Substitutions in a minibinder against stress response regulator protein 1

An isoleucine projects from a helix of stress response regulator protein 1 of Clavispora lusitaniae, a hydrophobic knob flanked by arginines. It marks the site where a 67-residue minibinder is modelled. Every structure and outcome here comes from computational prediction, and no binding has been measured.

Target sequence: MIVTPVSEVEGEFFKTWSPSMKSTSSNSCNSKNHIDTRDINSFYPSPVEDSEAFIPNNQPYSFLLVDDNEINLRIFRRMLLKLFPNASVRTVQESASVEISHRTLSHYHLIFLDIEMPIVTGTEIASKVRSSRELDQVGLIAVTTKYLCADLELYEKLGFDFTFRKPVEYPTNYILQKIEQVLQTRCGGRV

Starting binder sequence: SMEELRREKRGFGGMTPEQLEELMRRFVDAYEELVRRRGPRAPFEEFMRDNAELFRLFYRRKEEARQ

Predicted starting complex, target first:
Amino acid sequence: MIVTPVSEVEGEFFKTWSPSMKSTSSNSCNSKNHIDTRDINSFYPSPVEDSEAFIPNNQPYSFLLVDDNEINLRIFRRMLLKLFPNASVRTVQESASVEISHRTLSHYHLIFLDIEMPIVTGTEIASKVRSSRELDQVGLIAVTTKYLCADLELYEKLGFDFTFRKPVEYPTNYILQKIEQVLQTRCGGRV
Amino acid sequence: SMEELRREKRGFGGMTPEQLEELMRRFVDAYEELVRRRGPRAPFEEFMRDNAELFRLFYRRKEEARQ
Repeated sequence: MIVTPVSEVEGEFFKTWSPSMKSTSSNSCNSKNHIDTRDINSFYPSPVEDSEAFIPNNQPYSFLLVDDNEINLRIFRRMLLKLFPNASVRTVQESASVEISHRTLSHYHLIFLDIEMPIVTGTEIASKVRSSRELDQVGLIAVTTKYLCADLELYEKLGFDFTFRKPVEYPTNYILQKIEQVLQTRCGGRV
Repeated sequence: SMEELRREKRGFGGMTPEQLEELMRRFVDAYEELVRRRGPRAPFEEFMRDNAELFRLFYRRKEEARQ
């Protein structure tokens, strides 16, 4: 039973019910399915397209990641490059070094911010970005361990467009869909 | 399995946050080398799943150490 990621749709709106794909966490069929897929190559694949399959977005977006943990930066960068193979992804480990100005930030389509960072927090950066109309087209996504209802309300009020919880364990197509929604809202999906 | 449970307890339970971070760095280094060899076909989702528990433990241990 596979449900499409259209969460706001009322009722039983199912786009497809293909078997779970590698995009689900260990909840998915794991390496077993991968091996079975190799054996199944002698079978015709299902004619129904799997809704969990994703098609990489080949637009050359520019992304900035800000997180004080090097490992978080490396993992998230790899995930972004899988979803957006032609993207430019810059990482910053020291949030205090981020200059909040049109000159330095306006070319990024999305900035991904950890919240709890020493010296300058992600919420402080977001507040400054949203104080500048010159940066309104730049999307902001929080990537954080602080994920209570009150936290999410604060992030929305500060102008974050979306929030992922750490560790980022969502299905791959869900991550892609949410990032694309922010890009559509902020810059019409244009590079 | 009992062996996997014993390994998890022994391998992660006694590690400091610094040791956990070093283990995570080793995994990320190995994954990035795989990406260099195989390109975007590397199994990113499996890598993320396998390391999520290490990240959760790492954050928990850092929080405990701050107390």

That isoleucine is target Ile75, and binder Val28, Phe47, Met48 and Phe55 gather around it. The binder's second helix runs along target Glu70, Ile71, Arg74 and Arg78, while its third reaches the target loops bearing Thr145 and Lys166 to Glu169. Each candidate makes substitutions in the running best, which is initially the starting binder.

1. The substitution p.Phe44Trp enlarges a third-helix ring that rests on target Arg78 and Met79. With this change, affinity will probably stay put, and the starting design is kept. The binder shifts and the indole also reaches target Ile75 and Lys82, but the wider contact brings no evident benefit.

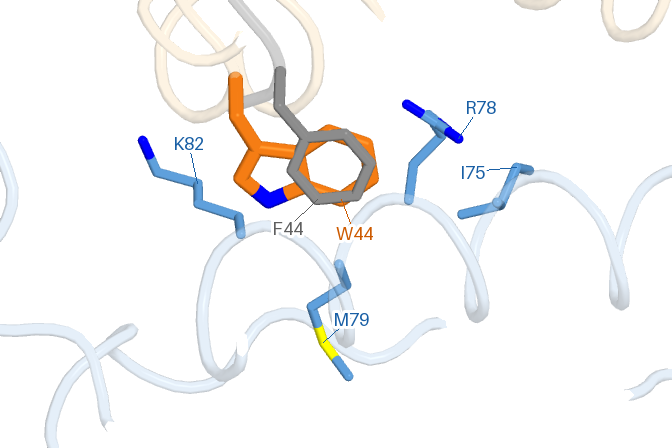
The p.Phe44Trp site, with the old side chain gray, the new one orange, and target Ile75, Arg78, Met79 and Lys82 blue. Throughout, dashed lines are the polar contacts of just the one model drawn; the discussion ignores those that don't recur across predictions.

2. This candidate removes third-helix rings through p.Phe44Val, p.Phe55Met and p.Tyr59Asn. On the target, the first ring meets Arg78 and Met79, the second Ile75, and the third Thr145, Lys166 and its hydrogen-bond partner Asn72. The predicted complex is about as tight as before, and nothing is adopted. In a shifted pose, valine meets target Met79 and Lys82, methionine finds Pro167, and asparagine grazes Thr145. New hydrogen bonds from the binder's backbone to target Lys82 may offset the lost aromatic surface.

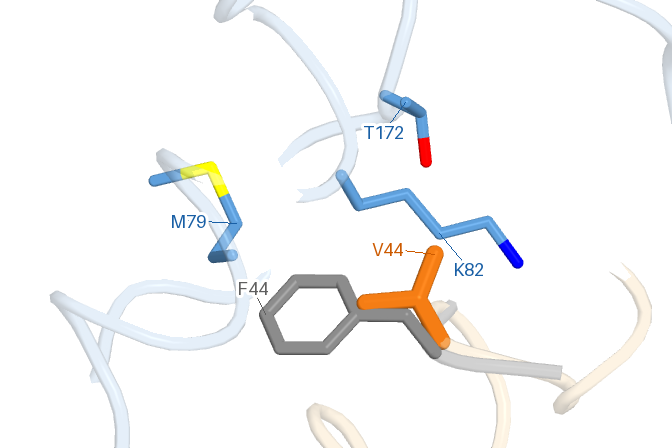
The p.Phe44Val site with target Met79, Lys82 and Thr172, the old binder superimposed on the new pose.

3. Here p.Pro40Trp and p.Ala42Glu alter loop residues that skim target Lys82, while p.Ala52Phe replaces a third-helix alanine lying against target Glu169. Together they are predicted to make binding far worse, and they are dropped. The binder can no longer be placed reliably. A ring may crowd the space that suited alanine, or the loop may miss its proline, but the effects cannot be separated.

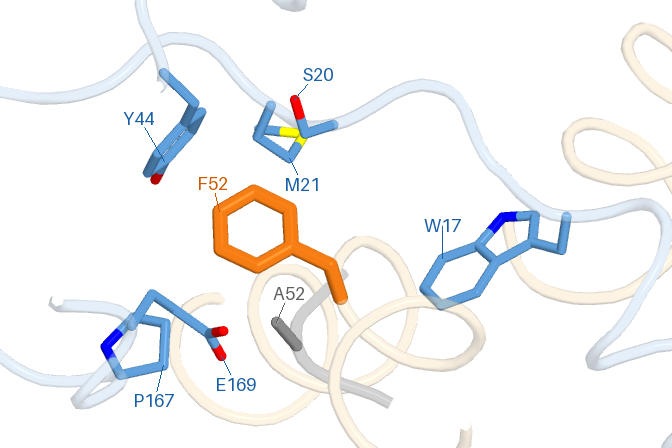
The p.Ala52Phe site with target Trp17, Tyr44, Pro167 and Glu169, the old binder superimposed on the new pose.

4. Now p.Phe44Trp, at the ring touching target Arg78 and Met79, joins p.Gly11Asn and p.Arg36Glu, at first- and second-helix positions without lasting target contact. The modelled grip tightens greatly, and this becomes the running best. The pose moves, and the tryptophan adds target Lys82. Binder Asn51 reaches target Ile75 and binder Phe55 gains target Thr145 and Lys166, although binder Tyr59 loses its hydrogen bond. The other two new residues stay off the interface. Since tryptophan alone was neutral, they may act through the fold, alone or together with it.

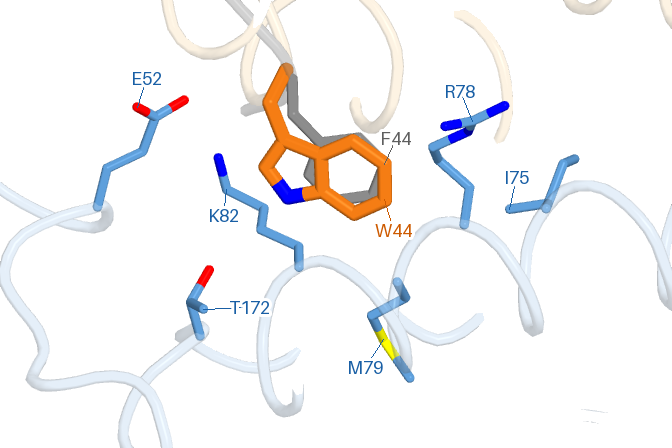
The p.Phe44Trp site with target Ile75, Arg78, Met79 and Lys82, the old binder superimposed on the new pose.

5. The substitution p.Asn51Phe replaces the third-helix amide now sitting against target Ile75. Carrying it, the binder is improved in predicted binding and becomes the running best. With some repositioning, the ring covers both target Ile71 and Ile75. These aliphatic side chains offer an amide no hydrogen bonds, so a nonpolar ring probably makes the better neighbour.

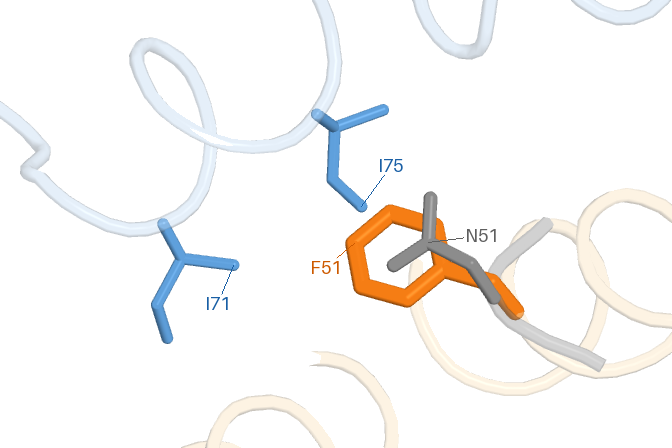
The p.Asn51Phe site with target Ile71 and Ile75.

6. Through p.Tyr59Gln, the binder gives up a ring that leans on target Thr145. Its computed affinity holds steady, and the running best stands. Glutamine touches the same threonine, suggesting that this contact does not require an aromatic residue.

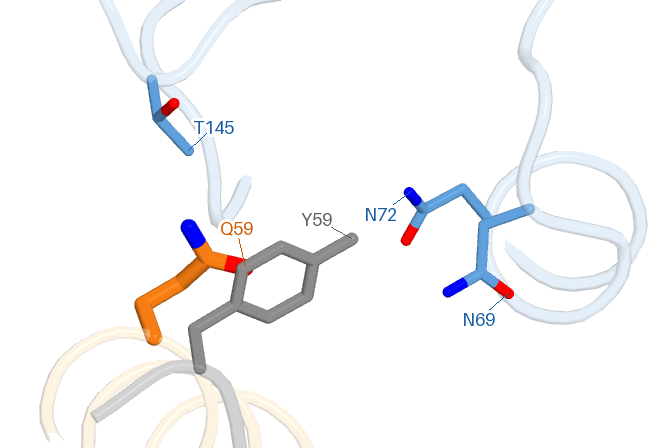
The p.Tyr59Gln site with target Asn69, Asn72 and Thr145.

7. This candidate combines p.Arg25Met, p.Val28Asp and p.Met48Phe. The arginine pairs with target Glu70 and touches Ile71, the valine sits on target Arg74 and Ile75, and the methionine spans target Ile75 and Glu169. Affinity is expected to decrease sharply, and the set is discarded. No dependable pose emerges. Losing a salt bridge, burying a carboxylate beside isoleucine and forcing in a rigid ring are all plausible costs, none of them isolated.

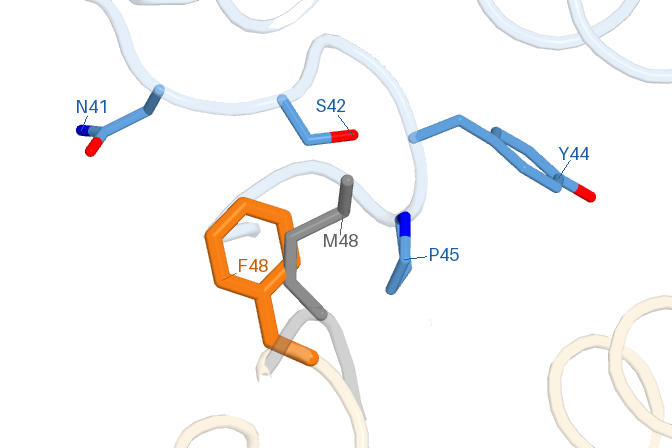
The p.Met48Phe site with target Asn41, Ser42, Tyr44 and Pro45, the old binder superimposed on the new pose.

8. The substitution p.Glu45Arg reverses the charge of a third-helix residue hydrogen-bonded to target Ser51. The modelled complex is likely no tighter or looser, so glutamate stays. On the target, arginine forms salt bridges with Asp50 and Glu52 and hydrogen bonds with Tyr44 and the Tyr170 backbone. These may only repay the cost of displacing water and ordering a long side chain.

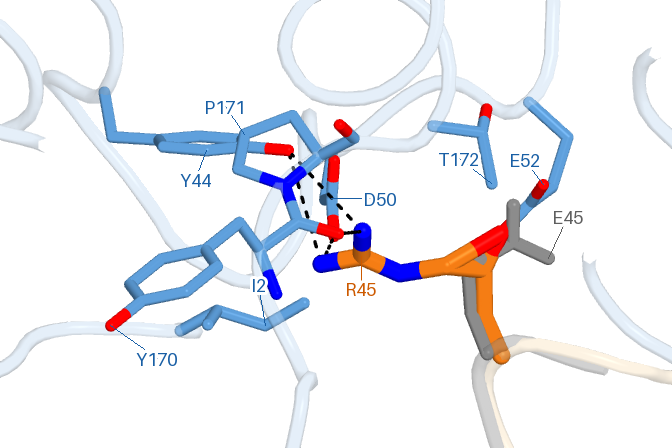
The p.Glu45Arg site with target Ile2, Tyr44, Asp50, Glu52 and Tyr170.

9. Here p.Arg38Tyr changes a second-helix residue with no regular partner, p.Arg41Gly a loop residue brushing target Glu52, and p.Phe55Tyr the ring on target Thr145, Lys166 and Pro167. They make no appreciable difference to predicted binding and are not kept. In the shifted pose, binder Tyr38 meets target Val48, the glycine makes only glancing contacts, and binder Tyr55 retains the ring's partners, which apparently leave room for a hydroxyl.

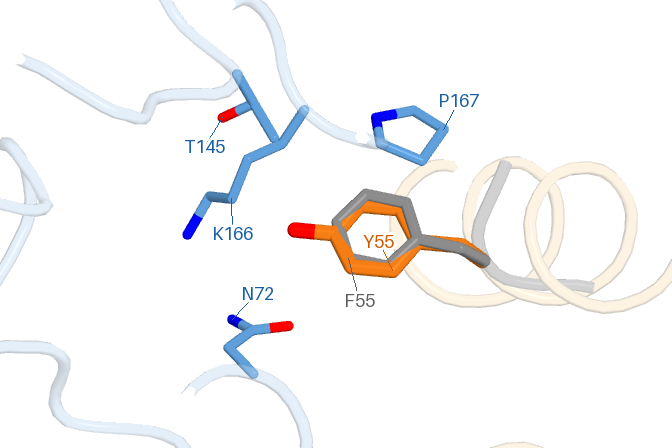
The p.Phe55Tyr site with target Asn72, Thr145, Lys166 and Pro167.

10. With p.Glu45Ser, the acid bonded to target Ser51 becomes short and neutral. The computed grip neither tightens nor loosens, leaving the running best in place. Serine touches target Pro47 and hydrogen-bonds to target Asp50 and, through its own backbone, Glu49. The original charge therefore seems dispensable.

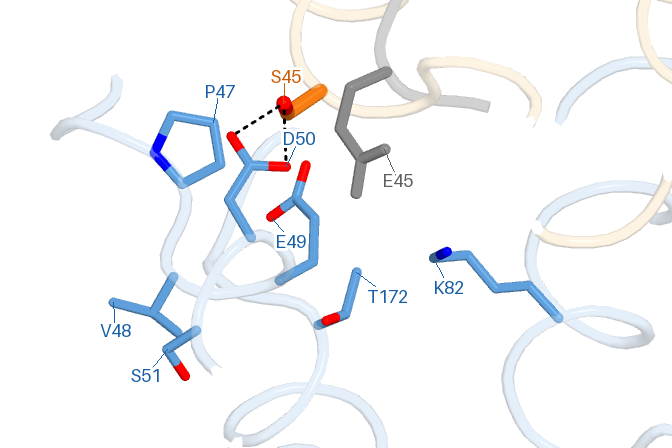
The p.Glu45Ser site with target Pro47, Glu49, Asp50 and Ser51.

11. The substitution p.Glu45Tyr puts a ring in place of that same partner of target Ser51. The binder carrying it is unchanged in predicted binding and is set aside. Tyrosine still touches Ser51, hydrogen-bonds to target Thr16, and bonds through its backbone to target Glu52. Such easy exchange of partners suggests an adaptable rim of the interface.

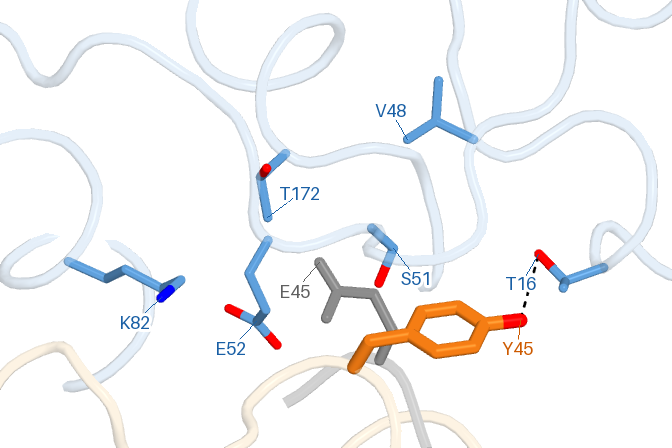
The p.Glu45Tyr site with target Thr16, Ser51 and Glu52.

12. The binder is modified through p.Val28Tyr, p.Arg56Met and p.Tyr59Thr. On the target, the valine contacts Arg74 and Ile75, the arginine lies on Pro167 and pairs with Glu169, and the tyrosine meets Thr145. Predicted affinity falls, and the running best is retained. Binder Tyr28 adds a hydrogen bond to target Arg78, methionine touches target Phe13 and Pro167 without the salt bridge, and threonine scarcely reaches Thr145. Binder Glu21 and Arg25 also lose their bonds to target Asn69 and Glu70. The bulky ring may lever the second helix aside, though the lost charge could matter too.

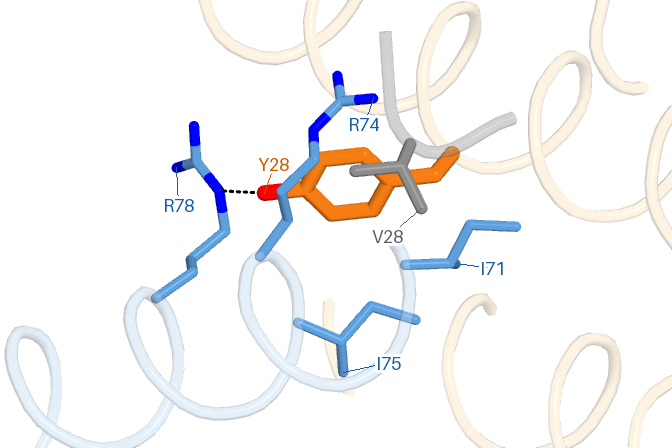
The p.Val28Tyr site with target Ile71, Arg74, Ile75 and Arg78.

13. This candidate joins p.Glu3Ala, off the interface in the first helix, to p.Phe55Tyr and p.Tyr59Glu. Both old rings touch target Thr145, and the phenylalanine also meets target Lys166 and Pro167. Affinity is expected to stay put, and none is carried forward. The new residues at 55 and 59 keep those partners and the alanine has none, consistent with a largely preserved fit.

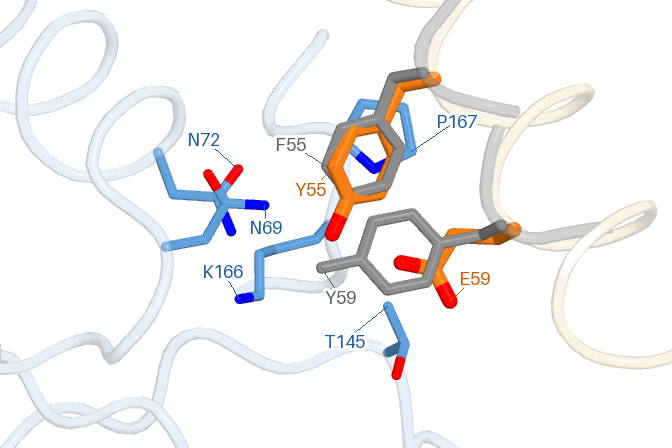
The p.Phe55Tyr and p.Tyr59Glu sites with target Asn72, Thr145, Lys166 and Pro167.

14. The substitution p.Val28Gln puts a longer, polar residue where valine contacts target Arg74 and Ile75. The predicted complex is about as tight as the running best, which keeps its valine. Glutamine lies against target Ile71 and Arg74 and hydrogen-bonds to the Ile71 backbone. That may compensate for leaving Ile75 and for the loss of the salt bridge between binder Glu32 and target Arg74.

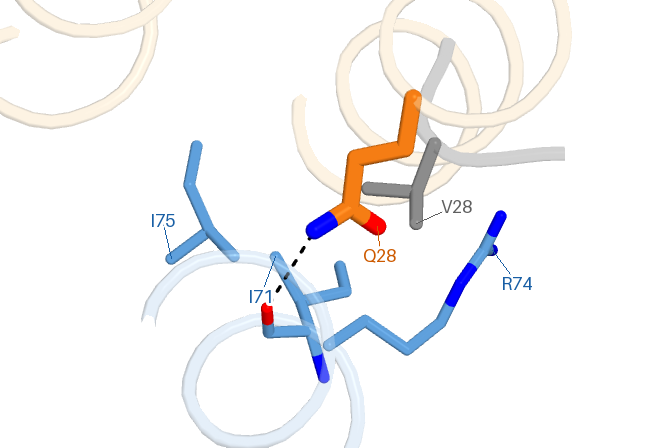
The p.Val28Gln site with target Ile71, Arg74 and Ile75.

15. Now p.Arg38Tyr, at a position without lasting contact, accompanies p.Phe55Tyr, at the ring on target Thr145, Lys166 and Pro167, and p.Tyr59Glu, at the ring on Thr145. The modelled grip tightens slightly, and all three enter the running best. The pose shifts and binder Trp44 leaves target Arg78, but the substituted positions gain no partners. The contacts do not explain this small gain, and each substitution has already appeared in a neutral combination.

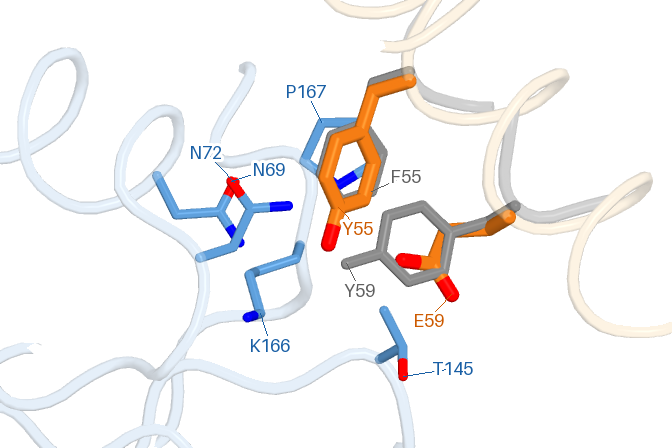
The p.Phe55Tyr and p.Tyr59Glu sites with target Asn69, Thr145, Lys166 and Pro167.

16. The substitution p.Arg49Tyr replaces a third-helix arginine that only grazes target Glu169. Carrying it, the binder is unchanged in predicted binding, so arginine stays. Tyrosine makes the same faint contact, suggesting that neither side chain contributes much.

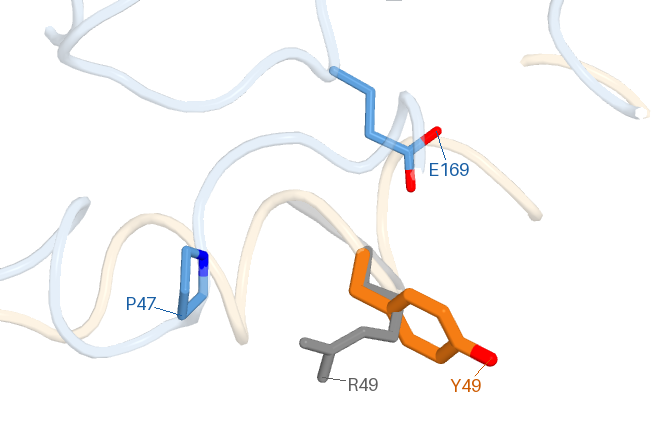
The p.Arg49Tyr site with target Pro47 and Glu169.

17. Through p.Asp29Tyr, a ring replaces the second-helix acid paired with target Arg74. Computed affinity falls, and aspartate is kept. Tyrosine lies against Arg74 and hydrogen-bonds to target Glu70, but the pose moves and binder Glu21 and Met24 come off target Ile71. The salt bridge probably helps hold this helix in register.

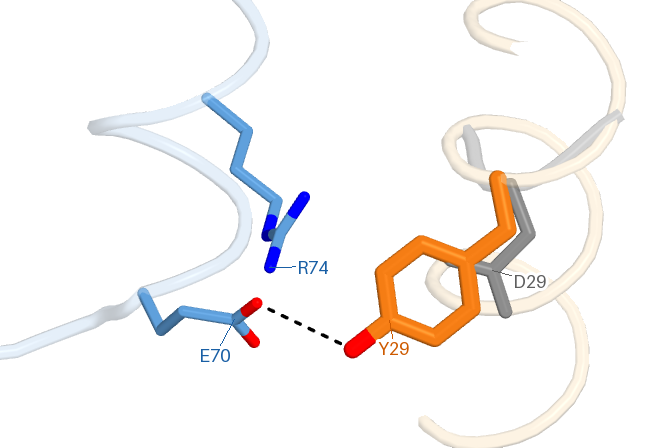
The p.Asp29Tyr site with target Glu70 and Arg74, the old binder superimposed on the new pose.

18. The substitution p.Glu45Asp shortens an acid that now only skims target Ser51 and Thr172. Predicted affinity stays put, and so does the running best. In a shifted pose, aspartate hydrogen-bonds to Ser51 and touches target Trp17 and Met21. Again, this position seems to find new partners without profiting from them.

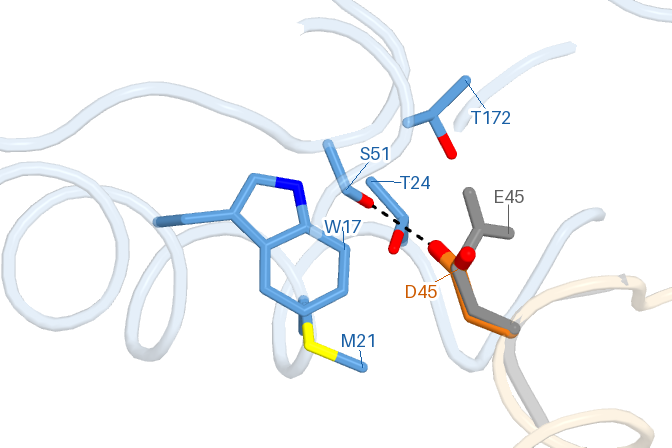
The p.Glu45Asp site with target Trp17, Met21, Ser51 and Thr172, the old binder superimposed on the new pose.

The best design overall is candidate 15, predicted to bind far better than the start. It carries p.Gly11Asn, p.Arg36Glu, p.Arg38Tyr, p.Phe44Trp, p.Asn51Phe, p.Phe55Tyr and p.Tyr59Glu.

Final binder sequence: SMEELRREKRNFGGMTPEQLEELMRRFVDAYEELVERYGPRAPWEEFMRDFAELYRLFERRKEEARQ

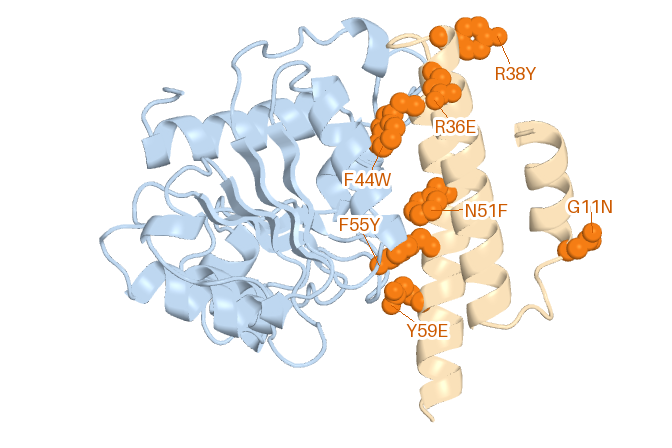
The whole final complex, with the target pale blue, the binder pale orange, and side chains that differ from the start as orange spheres.

The predictions favor nonpolar cover over target Ile71 and Ile75, supplied by binder Met24, Val28, Phe47 and Phe51. Phenylalanine at 51 is the only gain traced to a single substitution, and position 28 also accepts glutamine. Around this core they favor complementary charges, most clearly binder Asp29 against target Arg74. Binder Glu32 also pairs with target Arg74 and Arg78, binder Arg25 with target Glu70, and binder Arg56 with target Glu169.

Farther out, binder Trp44 covers target Met79 and Lys82, though it is neutral when introduced alone, and either phenylalanine or tyrosine at binder position 55 suits target Thr145, Lys166 and Pro167. Binder positions 45, 49 and 59 tolerate the single substitutions tried, and extra polar contacts from 45 bring no predicted gain. The predictions disfavor trading the acid at binder position 29 for tyrosine. With less certainty, because these changes come only in groups, they also disfavor an acid or a large ring at 28, rings at 48 or 52, removal of the arginines at 25 and 56, and remodelling of the loop at 40 and 42.